The target is the sporulation protein YqfC from an Oscillospiraceae bacterium. Its site is a surface of strands and adjoining loops, and the binder is a nanobody. All structures and binding effects described here are computed, not measured.

Target sequence: MKSKDNLMNYAVSPRIELIGHSQCVIEGLQGIVEYNCDKIKVNLGKYNATFFGDNLFINAFSYEGAIIEGTIVSLEFEGNG

Starting binder: QVQLVESGGGLVQAGGSLRLSCAASGSISSRNIMGWYRQAPGKERELVAAITSGGGTRYADSVKGRFTISRDNAKNTVYLQMNSLKPEDTAVYYCNFENFYRDGGRNYIYEYWGKGTPVTVSS

A model of the two together, with the target as the first chain:
């Protein structure tokens, strides 16, 4: 059996890439918690991330994540403790 | 309006394998999540595995390394390959489908459930 160290060494942390204020590429997506045009909340495992803005939507799901588009005003993080 | 057809459940000895299938038909968005939940008698329904239309996966800790979720986007069908089955995997397995829509400037999630397929793992 491989040790825990191998699993921890290859664990991928969540990644959020903002492209201007209109597009966000998310990796490490584990779920969609809330999906409104002014608020999208995603589960990234140890943290949730909340996008606040206008005309927000999921344009596509990528391999391990999502692409959010719209006018992004703010981004907040909240631990899943 | 999404219809789900589940198949593949049954009785199997511990250590064995089963493959569950769930085909979705109807008004299917290109942005969706398909998955499997299970509920054993006296327990709450719990996530087993989920896969997005883009191929991203999530697994419950109790099944990691033993179960594999996959999908065929052309057929809108999700599969759950269950290997190394244990008696504690005994449950009714439910297919879950979430469609993500945007219409009139508003976002909608429509959620659908299969009727469930029993899986019994004997010792």
């Amino acid at each position: 059996m491989k040790s825990k160290d191998n699993l921890m060494n290859y664990a991928v942390s969540p990644r959020i890439e903002l492209i201007g204020h209109s597009q966000c590429v998310i990796e490490g997506l584990q779920g969609i918690v809330e999906y409104n045009c002014d608020k999208i909340k995603v589960n990234l495992g140890k943290y949730n991330a909340t996008f606040f803005g206008d005309n927000l939507f999921i344009n596509a799901f990528s391999y391990e994540g999502a692409i959010i588009e719209g006018t992004i005003v703010s981004l907040e993080f909240e631990g899943n403790g | 309006q999404v219809q789900l057809v589940e198949s593949g459940g049954g009785l199997v000895q511990a250590g064995g394998s089963l493959r569950l299938s769930c085909a979705a038909s109807g008004s299917i968005s290109s942005r969706n999540i398909m998955g499997w939940y299970r509920q054993a008698p006296g327990k709450e329904r719990e996530l087993v595995a989920a896969i997005t239309s883009g191929g991203g996966t999530r697994y419950a800790d109790s099944v990691k390394g033993r179960f594999t979720i996959s999908r065929d986007n052309a057929k809108n069908t999700v599969y759950l390959q269950m290997n190394s089955l244990k008696p504690e995997d005994t449950a009714v397995y439910y297919c879950n489908f979430e469609n993500f829509y945007r219409d009139g400037g508003r976002n909608y999630i429509y959620e659908y459930w299969g009727k469930g397929t029993p899986v019994t793992v004997s010792s």

Numbering is sequential along each chain, and residues belong to the binder unless marked as the target's. Each trial is compared with the parent, the best design so far.

## Trial 1

Following replacement of Gly54 to Phe, Phe100 to Leu and Arg102 to Ser, predicted binding is much weaker. In the parent, CDR3's Phe100 rests against target Ile32, Tyr35, Ile58 and Phe61, and Arg102 hydrogen-bonds to target Asn55 and Leu56. Shorter side chains may forfeit these contacts, but no reliable pose emerges.

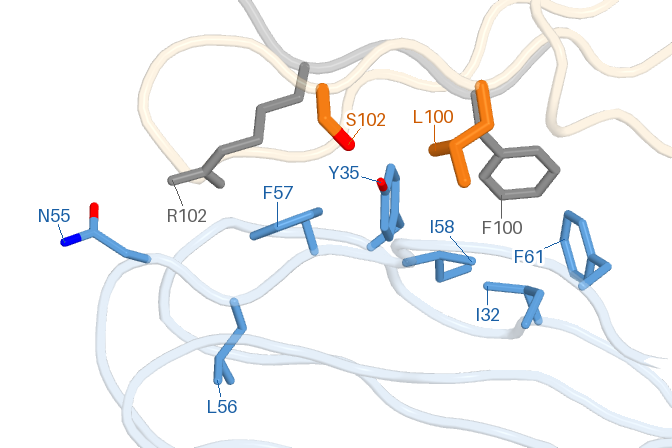
Phe100 to Leu and Arg102 to Ser on the parent's pose near target Tyr35, Asn55 and Phe61, with old side chains gray, new ones orange and the target blue. In every panel, a dashed line is a polar contact in that particular model; the text goes by what most predictions agree on, which may be fewer bonds.

## Trial 2

Swap Ile33 to Val and Tyr108 to His, and predicted affinity drops sharply. CDR1's Ile33 lies against target Phe61, while Tyr108 only grazes target Tyr35. Valine may leave a gap, though the variant's placement is uncertain.

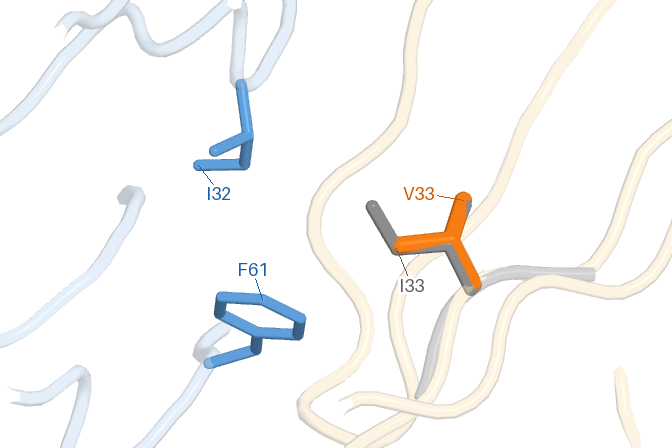
Ile33 to Val beside target Ile32 and Phe61.

## Trial 3

Introduced together in CDR3, Asn99 to Asp and Tyr101 to Arg are a predicted setback. Asn99 has no lasting target contact, and Tyr101 merely brushes target Tyr35. The variant lacks a dependable pose, and the contacts do not explain why.

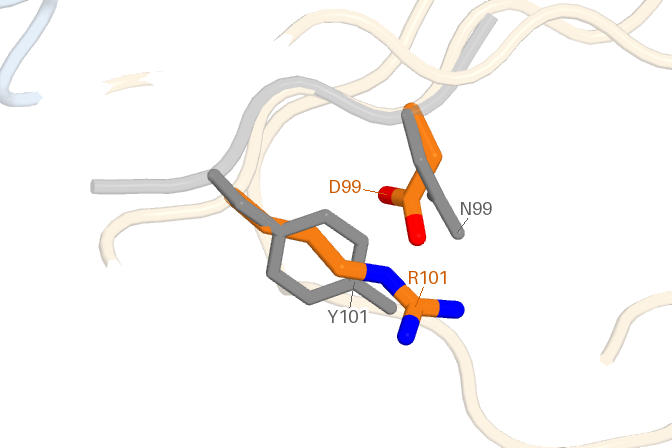
Asn99 to Asp and Tyr101 to Arg on the parent's pose, with no target residue close enough to draw.

## Trial 4

With Arg31 to Leu and Ile109 to Thr, modelled association is strongly disfavored. CDR1's Arg31 hydrogen-bonds to the backbone of target Ile58, and CDR3's Ile109 leans on target Tyr35. Leucine cannot make that side-chain bond and threonine offers less nonpolar surface, but without a settled pose the cause remains open.

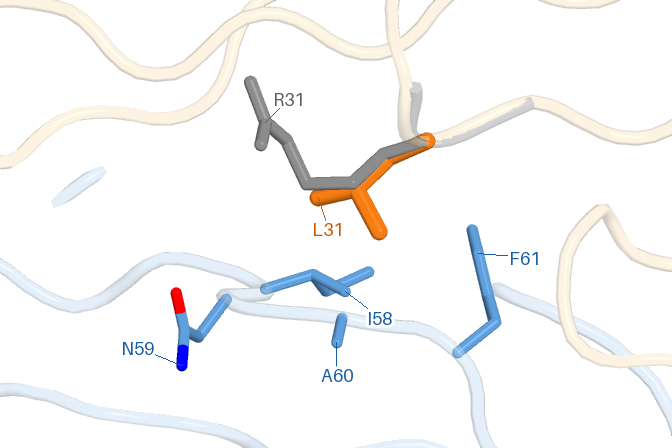
Arg31 to Leu on the parent's pose near target Ile58 and Phe61.

## Trial 5

Ile109 to Leu strengthens predicted binding. Both isomers contact target Tyr35, so the contacts alone do not explain the gain; leucine's more distant branch may fit the ring better. Leu109 is carried forward.

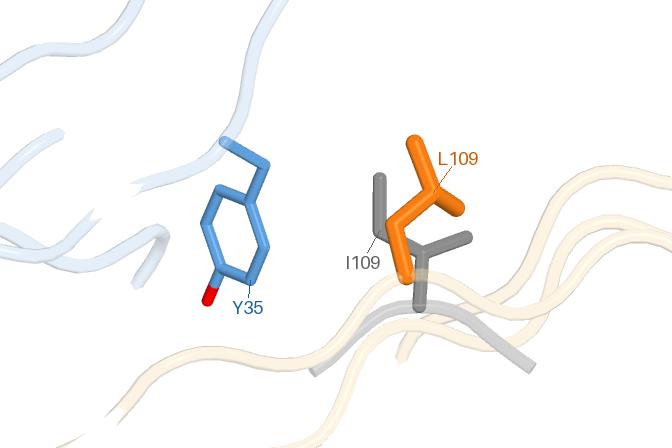
Ile109 to Leu against target Tyr35.

## Trial 6

Following Thr52 to Val, the binder is expected to bind far less tightly. CDR2's Thr52 sits against target Phe61. Valine has a similar shape without the hydroxyl, yet yields no trustworthy pose, a result this contact does not explain.

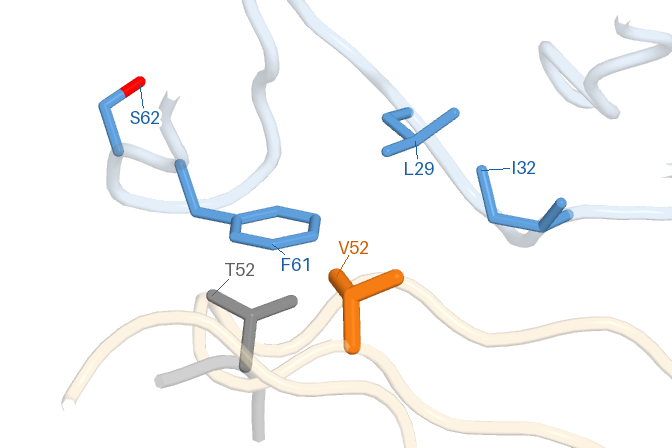
Thr52 to Val near target Phe61 and Ser62.

## Trial 7

Swap Arg31 to Ile and Gly56 to His, and the result is a stronger predicted binder. Ile31 gives up arginine's hydrogen bond but keeps contact with target Ile58, Ala60 and Phe61, a suitably nonpolar patch.

In CDR2, Gly56 offered only a backbone bond to target Tyr63. His56 bonds to the backbones of target Leu29 and Tyr63 and also meets target Glu64 and Gly65, its polar ring plausibly suiting these loops. Asn107 gains contact with target Cys37. Both replacements are kept, and their contributions cannot be separated.

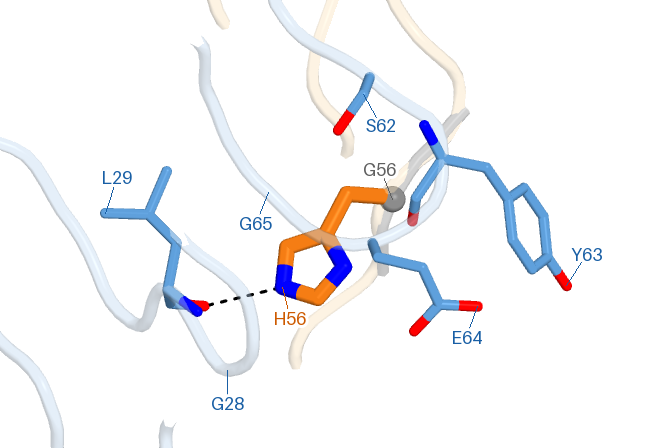
Gly56 to His among target Leu29, Tyr63, Glu64 and Gly65.

## Trial 8

Introduced together, Thr52 to Gly, Phe100 to Ile and Asn107 to Glu are a large predicted setback. CDR3's Asn107 hydrogen-bonds to the backbones of target Asn36 and Leu56, and glutamate lacks its amide donor. The other replacements remove bulk beside target Phe61. Any could explain the unresolved pose.

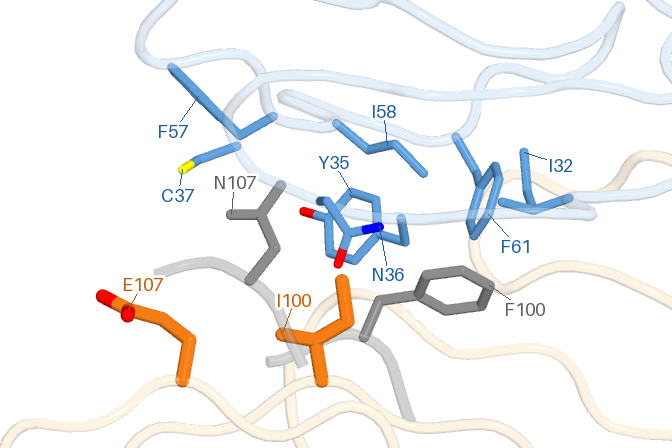
Asn107 to Glu and Phe100 to Ile on the parent's pose near target Tyr35, Asn36 and Phe61.

## Trial 9

With Thr52 to Val in the present parent, predicted association is strongly disfavored. This time valine is placed against target Phe61, as threonine was, so the penalty reflects no obvious lost contact.

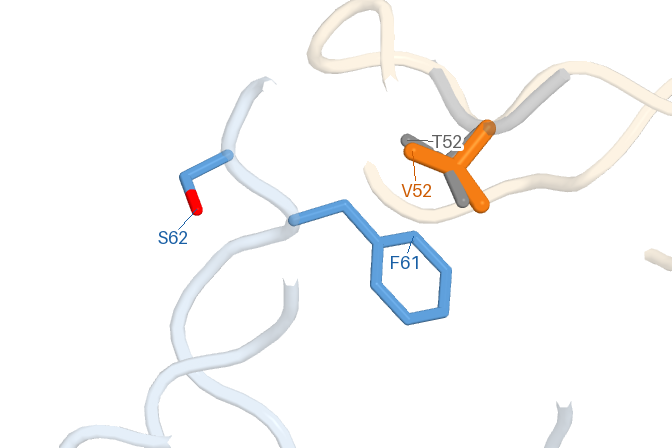
Thr52 to Val beside target Phe61 and Ser62.

## Trial 10

Asn32 to Lys, Thr52 to Ser and Asn107 to Leu greatly weaken predicted binding. Asn32 only skims target Phe61, serine trims a methyl group beside that ring, and leucine cannot reproduce Asn107's side-chain hydrogen bonding. No credible pose distinguishes these effects.

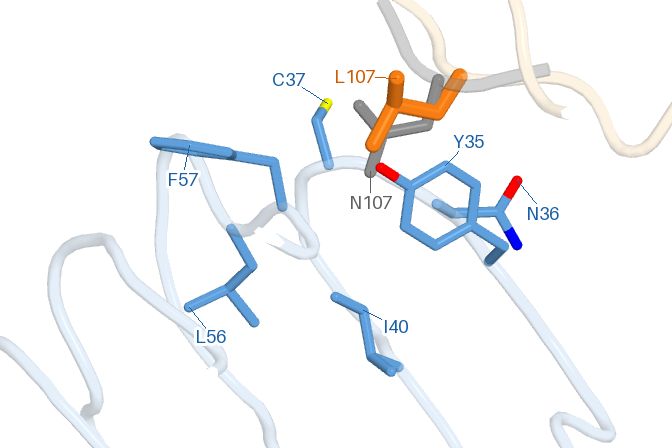
Asn107 to Leu on the parent's pose near target Asn36, Cys37 and Leu56.

## Trial 11

Following Thr52 to Val and Tyr101 to Trp, modelled binding is much weaker. Val52 still meets target Phe61, and Trp101, like tyrosine, hardly reaches target Tyr35. The binder shifts, and Asn107 loses contact with target Cys37. Tryptophan evidently does not rescue valine here.

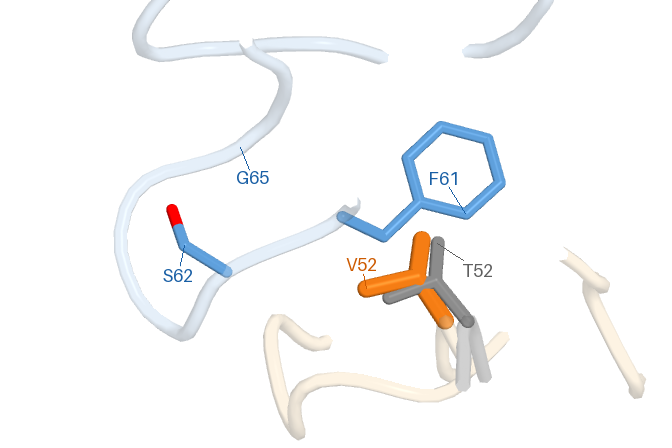
Thr52 to Val near target Phe61, Ser62 and Gly65.

## Trial 12

Swap Thr52 to Asp, Gly54 to Ala and Arg102 to Gly, and predicted affinity falls steeply. Aspartate brings charge toward target Phe61, alanine may crowd the neighboring target loop, and glycine removes the side chain reaching target Leu56 and Phe57. These remain possibilities, since the pose is undetermined.

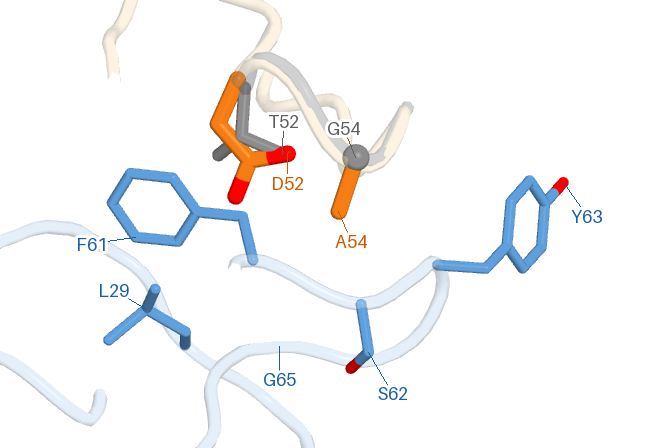
Thr52 to Asp and Gly54 to Ala on the parent's pose near target Phe61, Ser62 and Tyr63.

## Trial 13

Introduced together, Ile31 to Leu, Gly54 to Asn and His56 to Gly are a major predicted setback, with no convincing pose. Losing histidine's contacts with target Leu29 and Tyr63 through Gly65 is a plausible cause. However, leucine also reshapes the contact with target Phe61, and asparagine restricts a flexible CDR2 position.

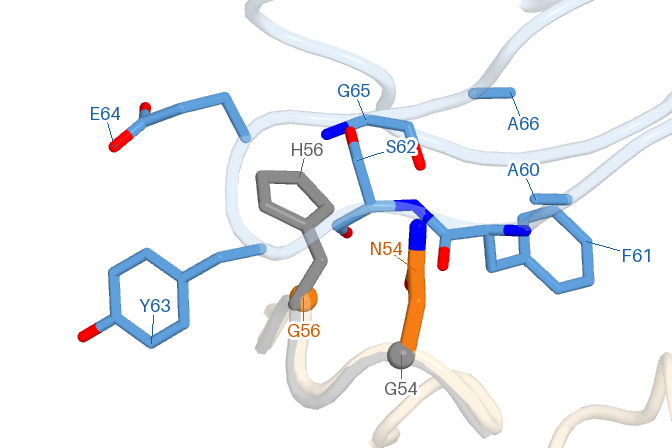
His56 to Gly and Gly54 to Asn on the parent's pose along target Phe61 through Gly65.

## Trial 14

With Thr52 to Val and Tyr110 to Glu, modelled association is disfavored. Val52 stays against target Phe61, neither residue at CDR3 position 110 holds a target contact, and Arg102 regains a hydrogen bond to target Asn55. The loss is milder than with valine alone, suggesting indirect compensation by glutamate.

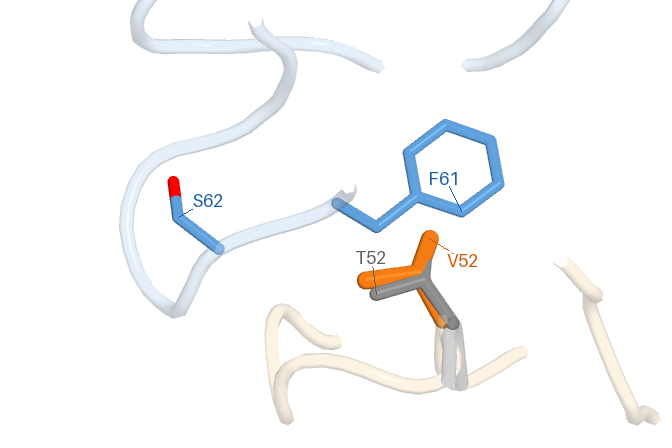
Thr52 to Val next to target Phe61 and Ser62.

## Trial 15

Ser53 to Leu, Gly55 to Asn and Arg58 to Lys sharply weaken predicted binding. Arg58 hydrogen-bonds to target Gln30, including its backbone, while the other two lightly touch target Phe61 and Tyr63, respectively. Added bulk might distort CDR2, but the variant cannot be placed reliably.

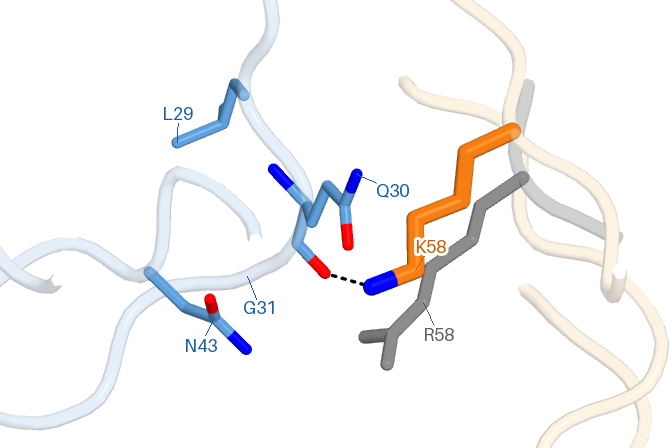
Arg58 to Lys near target Leu29 and Gln30.

## Trial 16

Following Thr52 to Val, Arg58 to Ile and Tyr101 to Trp, the binder is predicted to bind more tightly. Ile58 trades arginine's hydrogen bonds for packing against target Leu29 and Gln30. Val52 remains on target Phe61, Trp101 stays marginal to target Tyr35, and His56 gains a backbone-to-backbone bond with target Ser62.

Only Ile58 distinguishes this variant from trial 11, so it accounts for the reversal in this background, perhaps by reseating CDR2 through nonpolar contact. Whether Val52 or Trp101 helps is unknown. All three are kept.

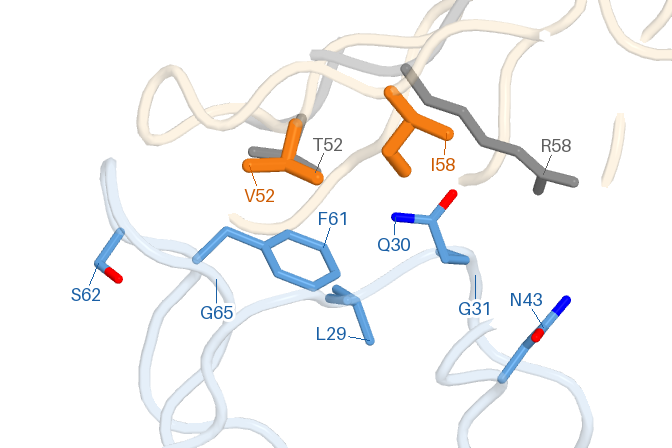
Arg58 to Ile and Thr52 to Val near target Leu29, Gln30 and Phe61.

## The resulting design

The best design carries Ile31, Val52, His56, Ile58, Trp101 and Leu109. Its interface is modelled with confidence, and its predicted binding far exceeds that of the starting binder.

Final binder: QVQLVESGGGLVQAGGSLRLSCAASGSISSINIMGWYRQAPGKERELVAAIVSGGHTIYADSVKGRFTISRDNAKNTVYLQMNSLKPEDTAVYYCNFENFWRDGGRNYLYEYWGKGTPVTVSS

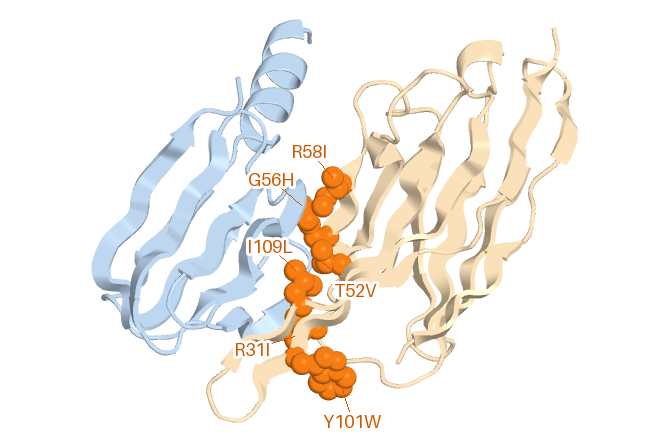
The final complex, with the target pale blue, the binder pale orange and side chains that differ from the start as orange spheres.

## What this target wants

The predictions favor nonpolar side chains around target Phe61, supplied by Ile31, Ile33, Val52 and the aromatic Phe100. They also favor Leu109 against target Tyr35 and, in the final combination, Ile58 against target Leu29 and Gln30.

Around this packing, the favored designs hydrogen-bond to the target's backbone: Gly54 to target Tyr63, His56 to target Leu29 and Ser62 through Glu64, Arg102 to target Leu56, and Asn107 to target Asn36 and Leu56.

The predictions discourage shrinking Ile33, Phe100, His56 or Arg102, enlarging Gly54, and replacing Asn107, although each was tested only alongside other replacements. At position 52, keep threonine unless Ile58 and Trp101 are also present, the only setting in which a valine design surpasses its parent in predicted binding.